# Editing a minibinder against an IS3 family transposase

The target is an IS3 family transposase from Gammaproteobacteria, possibly just one domain of it: MGKIAENTLNREFTAQKPNQKWVTDVTEFKVGSEKVYLSPMIDLYNQEVISYEVRKSVALPLVTNMLRTATAKLKPNEKPIVHSDQGWQYQNTQYQKHLKEKGLQQSMSRKGNCLDNAVAENFFGILKSEMYHNETFIDANELIENIKEYIHYYNNERIKLKLKGLSPIQYRNQALAAA

The starting design is a helical minibinder of 74 residues: MSEEEEILRRIERRLKKMRFYSKRIKELADKALEILERGVTEENLEELYKLYEKLQRLAIKERRRRRRRRRRRR

Structure prediction before any mutation:
Amino acid sequence: MGKIAENTLNREFTAQKPNQKWVTDVTEFKVGSEKVYLSPMIDLYNQEVISYEVRKSVALPLVTNMLRTATAKLKPNEKPIVHSDQGWQYQNTQYQKHLKEKGLQQSMSRKGNCLDNAVAENFFGILKSEMYHNETFIDANELIENIKEYIHYYNNERIKLKLKGLSPIQYRNQALAAA
Amino acid sequence: MSEEEEILRRIERRLKKMRFYSKRIKELADKALEILERGVTEENLEELYKLYEKLQRLAIKERRRRRRRRRRRR
Repeated sequence: MGKIAENTLNREFTAQKPNQKWVTDVTEFKVGSEKVYLSPMIDLYNQEVISYEVRKSVALPLVTNMLRTATAKLKPNEKPIVHSDQGWQYQNTQYQKHLKEKGLQQSMSRKGNCLDNAVAENFFGILKSEMYHNETFIDANELIENIKEYIHYYNNERIKLKLKGLSPIQYRNQALAAA
Repeated sequence: MSEEEEILRRIERRLKKMRFYSKRIKELADKALEILERGVTEENLEELYKLYEKLQRLAIKERRRRRRRRRRRR
């Protein structure tokens, strides 16, 4: 098991450009006797889900596959701080090795301080409120399909008033066109 | 055009599309559109934003429920 990283986000949960500050967390869903786990990477610039993995298992690939997909999209000059809680998966040496190989700084919340990861918790709240709570799913596979469809909707179609009435992807694209 | 005017036009466009989801959603969307038609003030802007957020949630839940029902018939 690797080391606990410092909290280099330092309570600044905003970013002025894409790929400056990323947060990640895992949430659980129940469907009948089964469980589903969602592991997103969220860019603090526009609250976009830039990568995710959804599986029936909480094993290490849940976070390592998500991380590899997120970092594969980075330009050479983009070095986001990657923030999480102190979960065992983020202390895992494979996870930390990948960050080091990409030259990325890891940041972790202090134990018991939920304010440091509020963006991820807010995303999970929105997602569960809009697609999961008070809804019935036949099985885990139907729930997984619905989670994937929701994230596509969230990134591309869901208007955020804080993003000037744009979706996360629209907001990022408008900023890139202006640059 | 000001930044606020752009936001309001984007909301208006979405509200007009939402009118076709259900009778309940149409009624709420028409309330929000009425606020826009009367002219947005500092006082009614918060009401408009609250209506819009509620409508967005209701519309996506209805759309997703319909999609699941269609798939289950296969």

The site has two neighboring parts. One is a target loop that includes I159, L161 and K164, met by binder helix 1 and the early part of helix 3. The other combines acidic residues (E130, E135, E142, E149) with M131, F137, Y150 and Y153, and faces the arginine-rich remainder of helix 3.

All structures and binding effects here are predictions from a model, not experimental findings. Each candidate is made from the best design so far, called the parent sequence, and compared with it.

## 1. F20K

Given F20K, the model expects improved binding. Position 20 lies on binder helix 1, and neither phenylalanine nor lysine makes a lasting contact with the target, so the contacts do not explain the gain. Lysine may suit the helix better, or its charge may complement the acidic site from a distance. F20K enters the parent sequence.

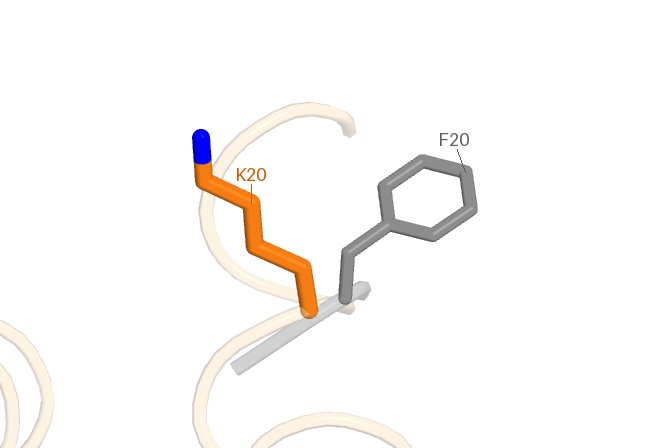
F20K, with no target residue near enough to draw; in the close-ups, the old side chain is gray, the new one orange and target residues blue. Only one of the repeated predictions is pictured each time, with dashes for its possible hydrogen bonds; the discussion ignores those that don't recur across predictions.

## 2. I11V

In the I11V variant, the predicted interaction with the target is weakened. I11, on binder helix 1, rests against target L161. Valine is also hydrophobic but is one carbon smaller, and it only grazes that leucine. The position probably needs a nonpolar side chain with enough reach. The parent sequence keeps I11.

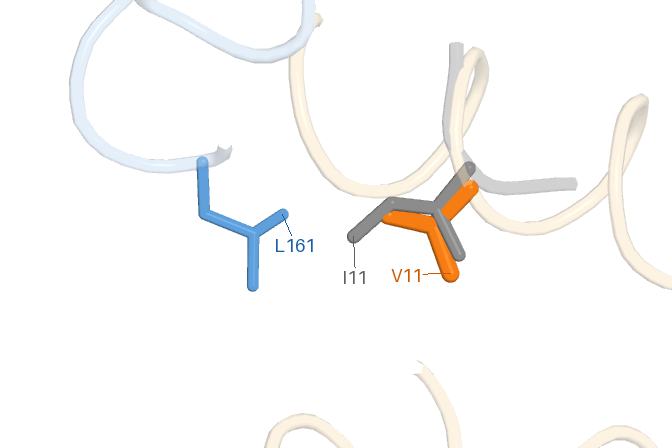
I11V beside target L161.

## 3. Q56L

Under Q56L, the predicted affinity drops sharply. Q56, on binder helix 3, lies against target I159 and hydrogen-bonds to its backbone. Leucine is similar in size but cannot form that bond, and the model finds no reliable placement for the candidate. The amide's shape and polarity may both matter beside this loop. Q56 stays.

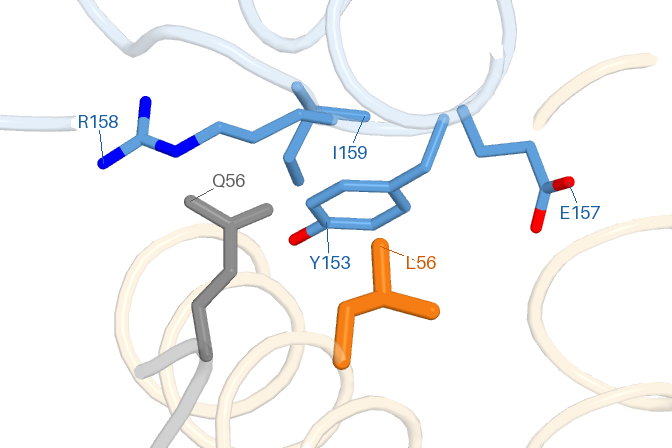
Q56L with target Y153, E157, R158 and I159.

## 4. K61F

For the binder carrying K61F, the modelled association is strongly disfavored relative to the parent sequence. K61, on helix 3, hydrogen-bonds to the backbones of target S129 and H133, leans on E130 and forms a salt bridge with E135. Phenylalanine offers neither charge nor a hydrogen-bond donor, and the binder's position becomes uncertain. A bulky ring seems a poor match for this cluster of oxygen atoms, and the edit is dropped.

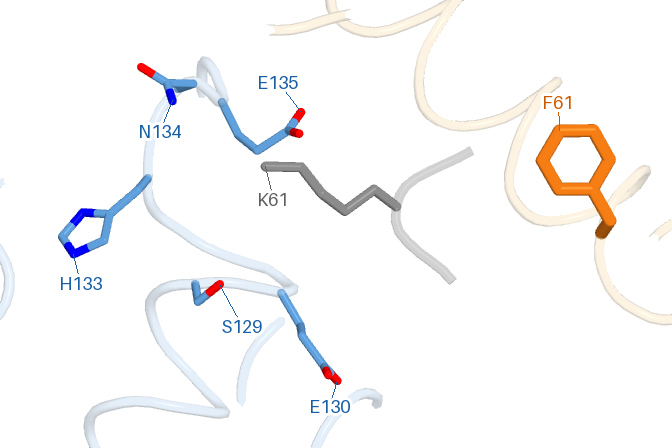
K61F laid onto the earlier design's pose, with target S129, E130, H133, N134 and E135.

## 5. E3H and R10Y

With E3H and R10Y together, this is likely a far poorer binder than the parent sequence. Both edits fall on helix 1. Binder E3 touches target K164, while R10 hydrogen-bonds to the K164 backbone and lies along G165 and L166.

The candidate has no dependable pose. Histidine removes a negative charge near the target lysine, and tyrosine replaces a flexible donor with a stiff ring. Either could be responsible, and neither is kept.

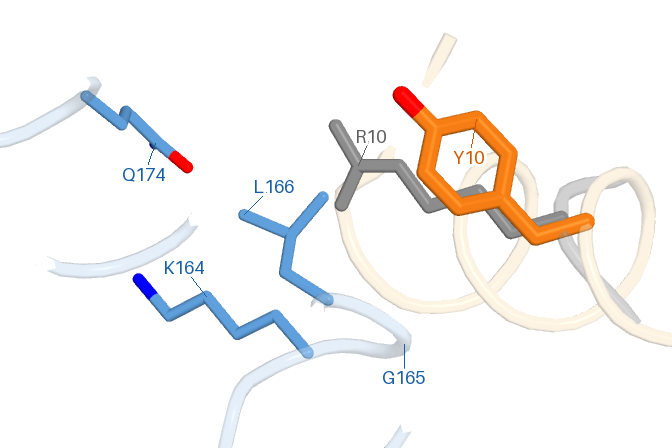
R10Y with target K164, G165, L166 and Q174.

## 6. Y49I

Given Y49I, the model expects diminished binding. Y49, on binder helix 3, sits against target L161. Isoleucine preserves that contact, although binder E53 loses its own contact with L161. Isoleucine branches close to the backbone, which may fit this spot less well than tyrosine does, but the contacts alone do not settle the cause. Y49 remains.

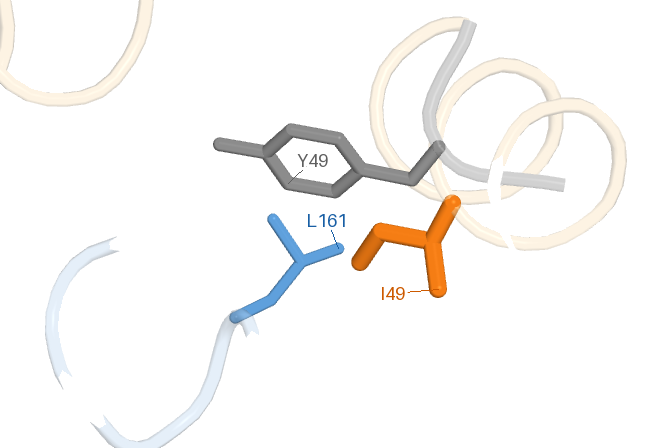
Y49I beside target L161.

## 7. I11E

In the I11E variant, the computed interaction is greatly weakened. The edit puts a carboxylate where binder helix 1 meets target L161, and no convincing complex emerges. A leucine cannot compensate a charged group for the water it would shed. Together with I11V, this suggests that position 11 needs both hydrophobicity and size. The edit is discarded.

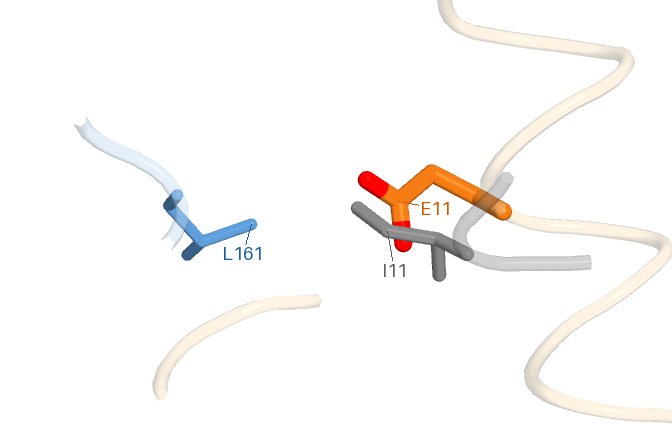
I11E laid onto the earlier design's pose, beside target L161.

## 8. R13K and R64F

Under R13K and R64F, the predicted affinity moves upward. Position 13, on binder helix 1, has no persistent target contact with either side chain. On helix 3, R64 hydrogen-bonds to the side chain and backbone of target N146, forms a salt bridge with E149, and lies against E149 and Y150.

F64 gives up those polar bonds and nestles against target M131, E149 and Y150, while binder R68 gains a contact with E142. Methionine and tyrosine make good partners for an aromatic ring, so R64F is a plausible source of the gain, though it is not tested alone. Both edits join F20K in the parent sequence.

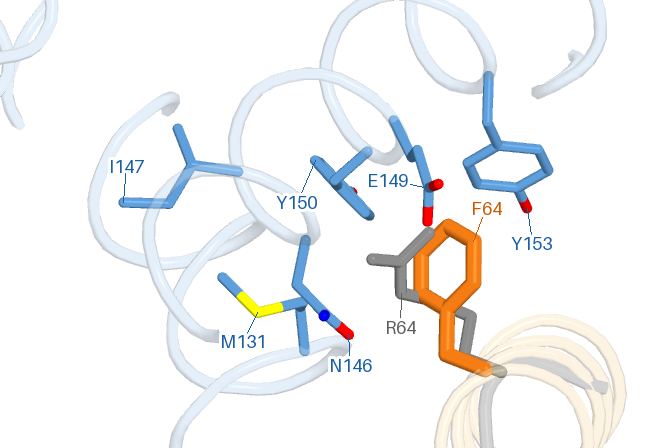
R64F with target M131, N146, I147, E149, Y150 and Y153.

## 9. Q56H and R63Q

For the binder carrying Q56H and R63Q, the predicted association is heavily disfavored. Both edits are on helix 3. H56 still touches target R158, but exchanges the hydrogen bond to the I159 backbone for bonding and packing with Y153. Q63 only brushes target E157, with which R63 forms a salt bridge.

Elsewhere, binder F64 gains contact with target Y153, but R14 loses its bond to the E157 backbone, E53 leaves L161, and R67 no longer packs against E149. This candidate cannot apportion the loss between its edits, and neither is retained.

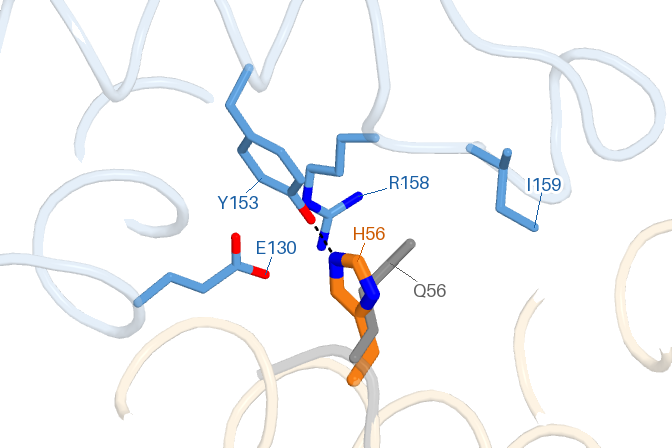
Q56H with target E130, Y153, R158 and I159.

## 10. I60S and R68K

With I60S and R68K, this is likely a poorer binder than the parent sequence. On helix 3, S60 keeps the contacts that I60 makes with target E130 and Y153 and adds hydrogen bonds to both. K68 retains the salt bridge to target E135 and the packing against F137 and E142. It gains a bond to the T136 backbone but loses all contact with N146.

Binder Y52 also reaches target L161, and R63 and F64 reach Y153, while R14 loses its bond to the E157 backbone. The new contacts evidently do not compensate, perhaps because lysine cannot span the partners that arginine's broad tip does. Both edits are set aside.

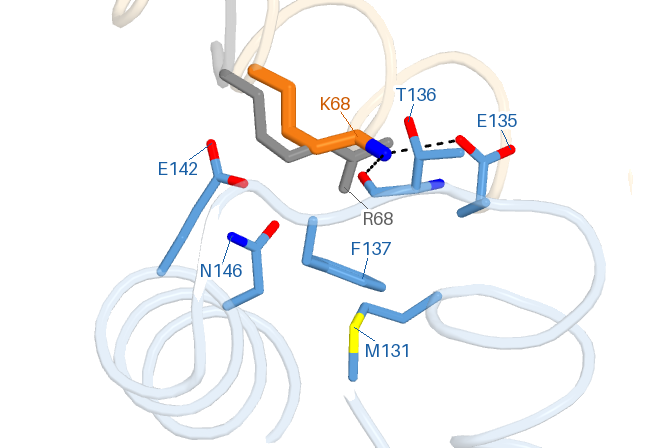
R68K with target M131, E135, T136, F137, E142 and N146.

## 11. Q56H

Given Q56H alone, the model expects greatly diminished binding. As in candidate 9, the histidine engages target Y153 and R158 without bonding to the I159 backbone, and binder E53 loses contact with L161. This edit is therefore enough for a large loss, leaving the effect of R63Q unknown. Since both nonpolar leucine and polar histidine fare badly, glutamine's particular geometry appears to matter. Q56 stays.

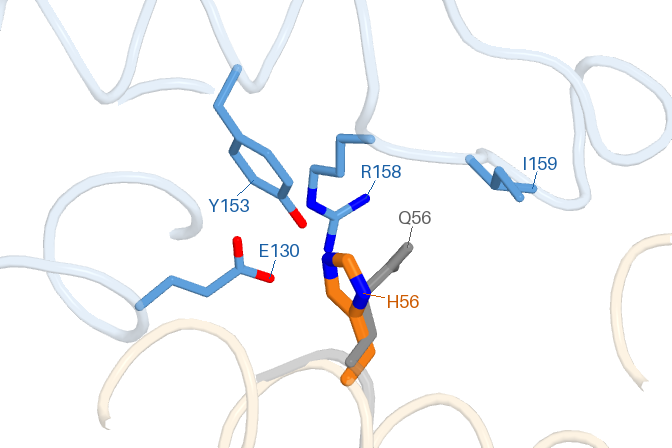
Q56H with target E130, Y153, R158 and I159.

## 12. R38K and I60S

In the variant with R38K and I60S, the predicted interaction is roughly preserved. Position 38, on binder helix 2, has no regular target contact before or after. S60 again touches and hydrogen-bonds to target E130 and Y153, and binder R63 and F64 again reach Y153.

Polar bonds may offset the smaller hydrophobic surface of serine. Its apparent tolerance points toward R68K as the liability in candidate 10, although I60S has a companion edit both times. The parent sequence is unchanged.

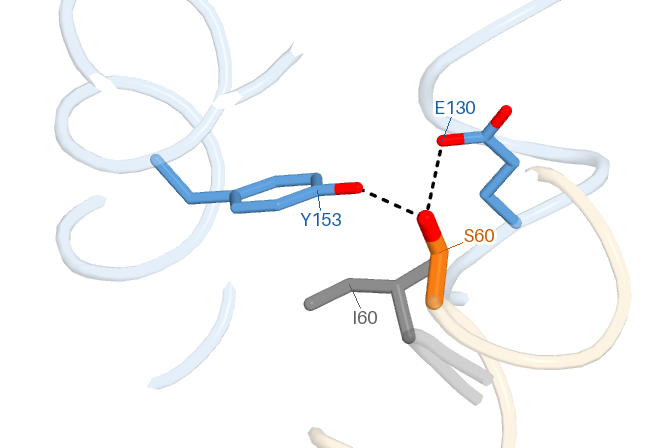
I60S with target E130 and Y153.

## 13. Y49L

Under Y49L, the modelled affinity hardly moves. Binder L49 rests on target L161 as tyrosine does, so a ring seems unnecessary. Leucine may fare better than isoleucine because it branches farther from the backbone and suits a helix more readily.

Binder E53 again loses L161, so that loss alone is unlikely to explain Y49I. Binder Q56 also loses its bond to the target I159 backbone, which cautions against attributing the position 56 results to that bond alone. With no gain, Y49L is not adopted.

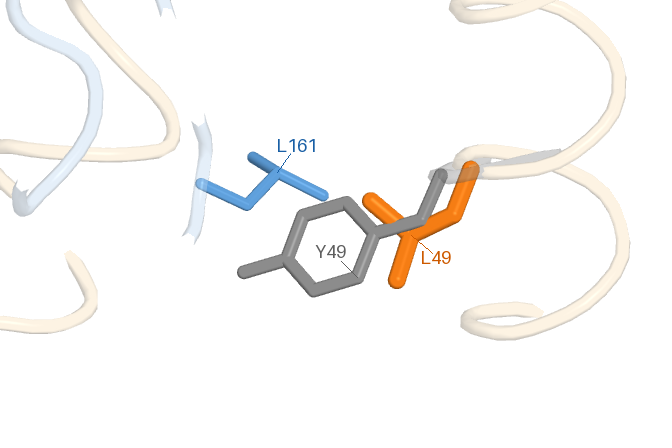
Y49L beside target L161.

## 14. Y52K

For the binder carrying Y52K, the computed association is far less favorable than for the parent sequence. Lysine on helix 3 still touches target I159, as tyrosine does, but the surrounding contacts rearrange. Binder E46 meets target L161, and Y49 contacts K164 and bonds to its backbone. Meanwhile, binder E3 and I7 lose K164, and R10 loses its bond to that backbone.

The broad tyrosine ring may seat the binder so that helix 1 can reach the loop. Y52 is retained.

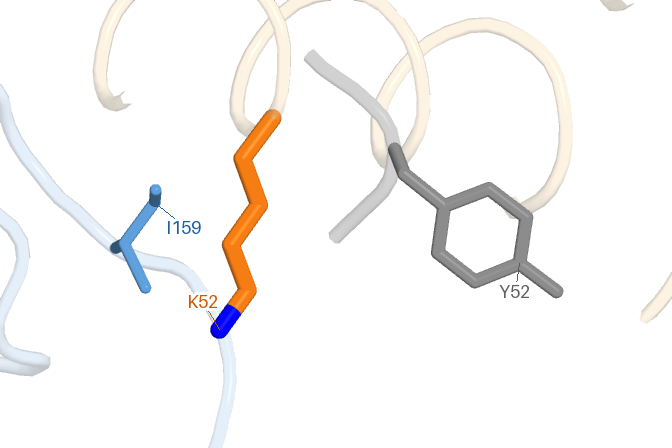
Y52K beside target I159, with the old binder laid onto the new pose.

## 15. R68Q

With R68Q, this is likely a poorer binder than the parent sequence. R68, on helix 3, forms a salt bridge with target E135, lies against F137, E142 and N146, and hydrogen-bonds to N146. The shorter, neutral glutamine only hydrogen-bonds to E142, although binder F64 now touches N146. Read alongside R68K, this suggests that both arginine's charge and its reach are useful. The edit is dropped.

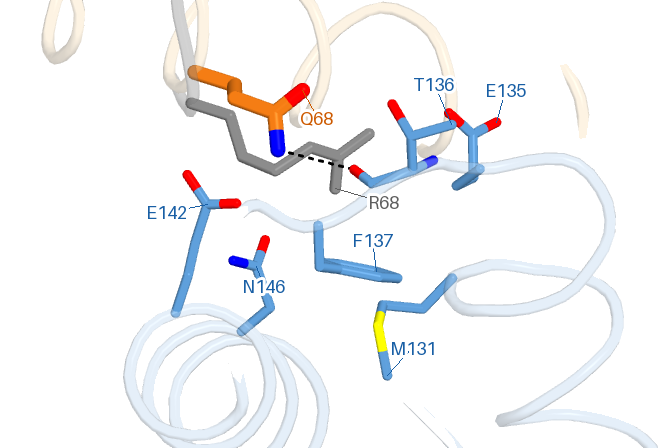
R68Q with target M131, E135, T136, F137, E142 and N146.

## What this target wants from a binder

The best design overall is candidate 8, which carries R13K, F20K and R64F: MSEEEEILRRIEKRLKKMRKYSKRIKELADKALEILERGVTEENLEELYKLYEKLQRLAIKERFRRRRRRRRRR

Its predicted binding is far better than that of the starting design, and the model is confident in its interface.

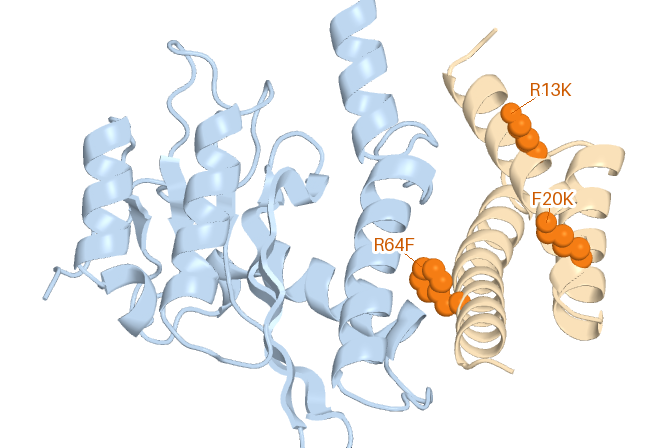
The whole final complex, with the target pale blue, the binder pale orange and side chains that differ from the start as orange spheres.

At the target loop spanning I159 to K164, the predictions favor a nonpolar side chain as large as isoleucine at binder position 11, tyrosine or leucine at 49, tyrosine at 52 and glutamine at 56. Binder E3 and R10 are best kept, though they are tested only as a pair.

Along the acidic part of the site, the predictions favor lysine at binder position 61 and arginine at 68, with the arginines at 63, 65, 67, 71 and 72 supplying further salt bridges. Phenylalanine at 64, against target M131 and Y150, is favored in combination with R13K. Position 60 appears to accept isoleucine or serine, and lysine at 20 helps without a lasting target contact.

The predictions argue against shrinking or charging binder position 11, and against isoleucine at 49, lysine at 52, leucine or histidine at 56, phenylalanine at 61 and glutamine, or probably lysine, at 68.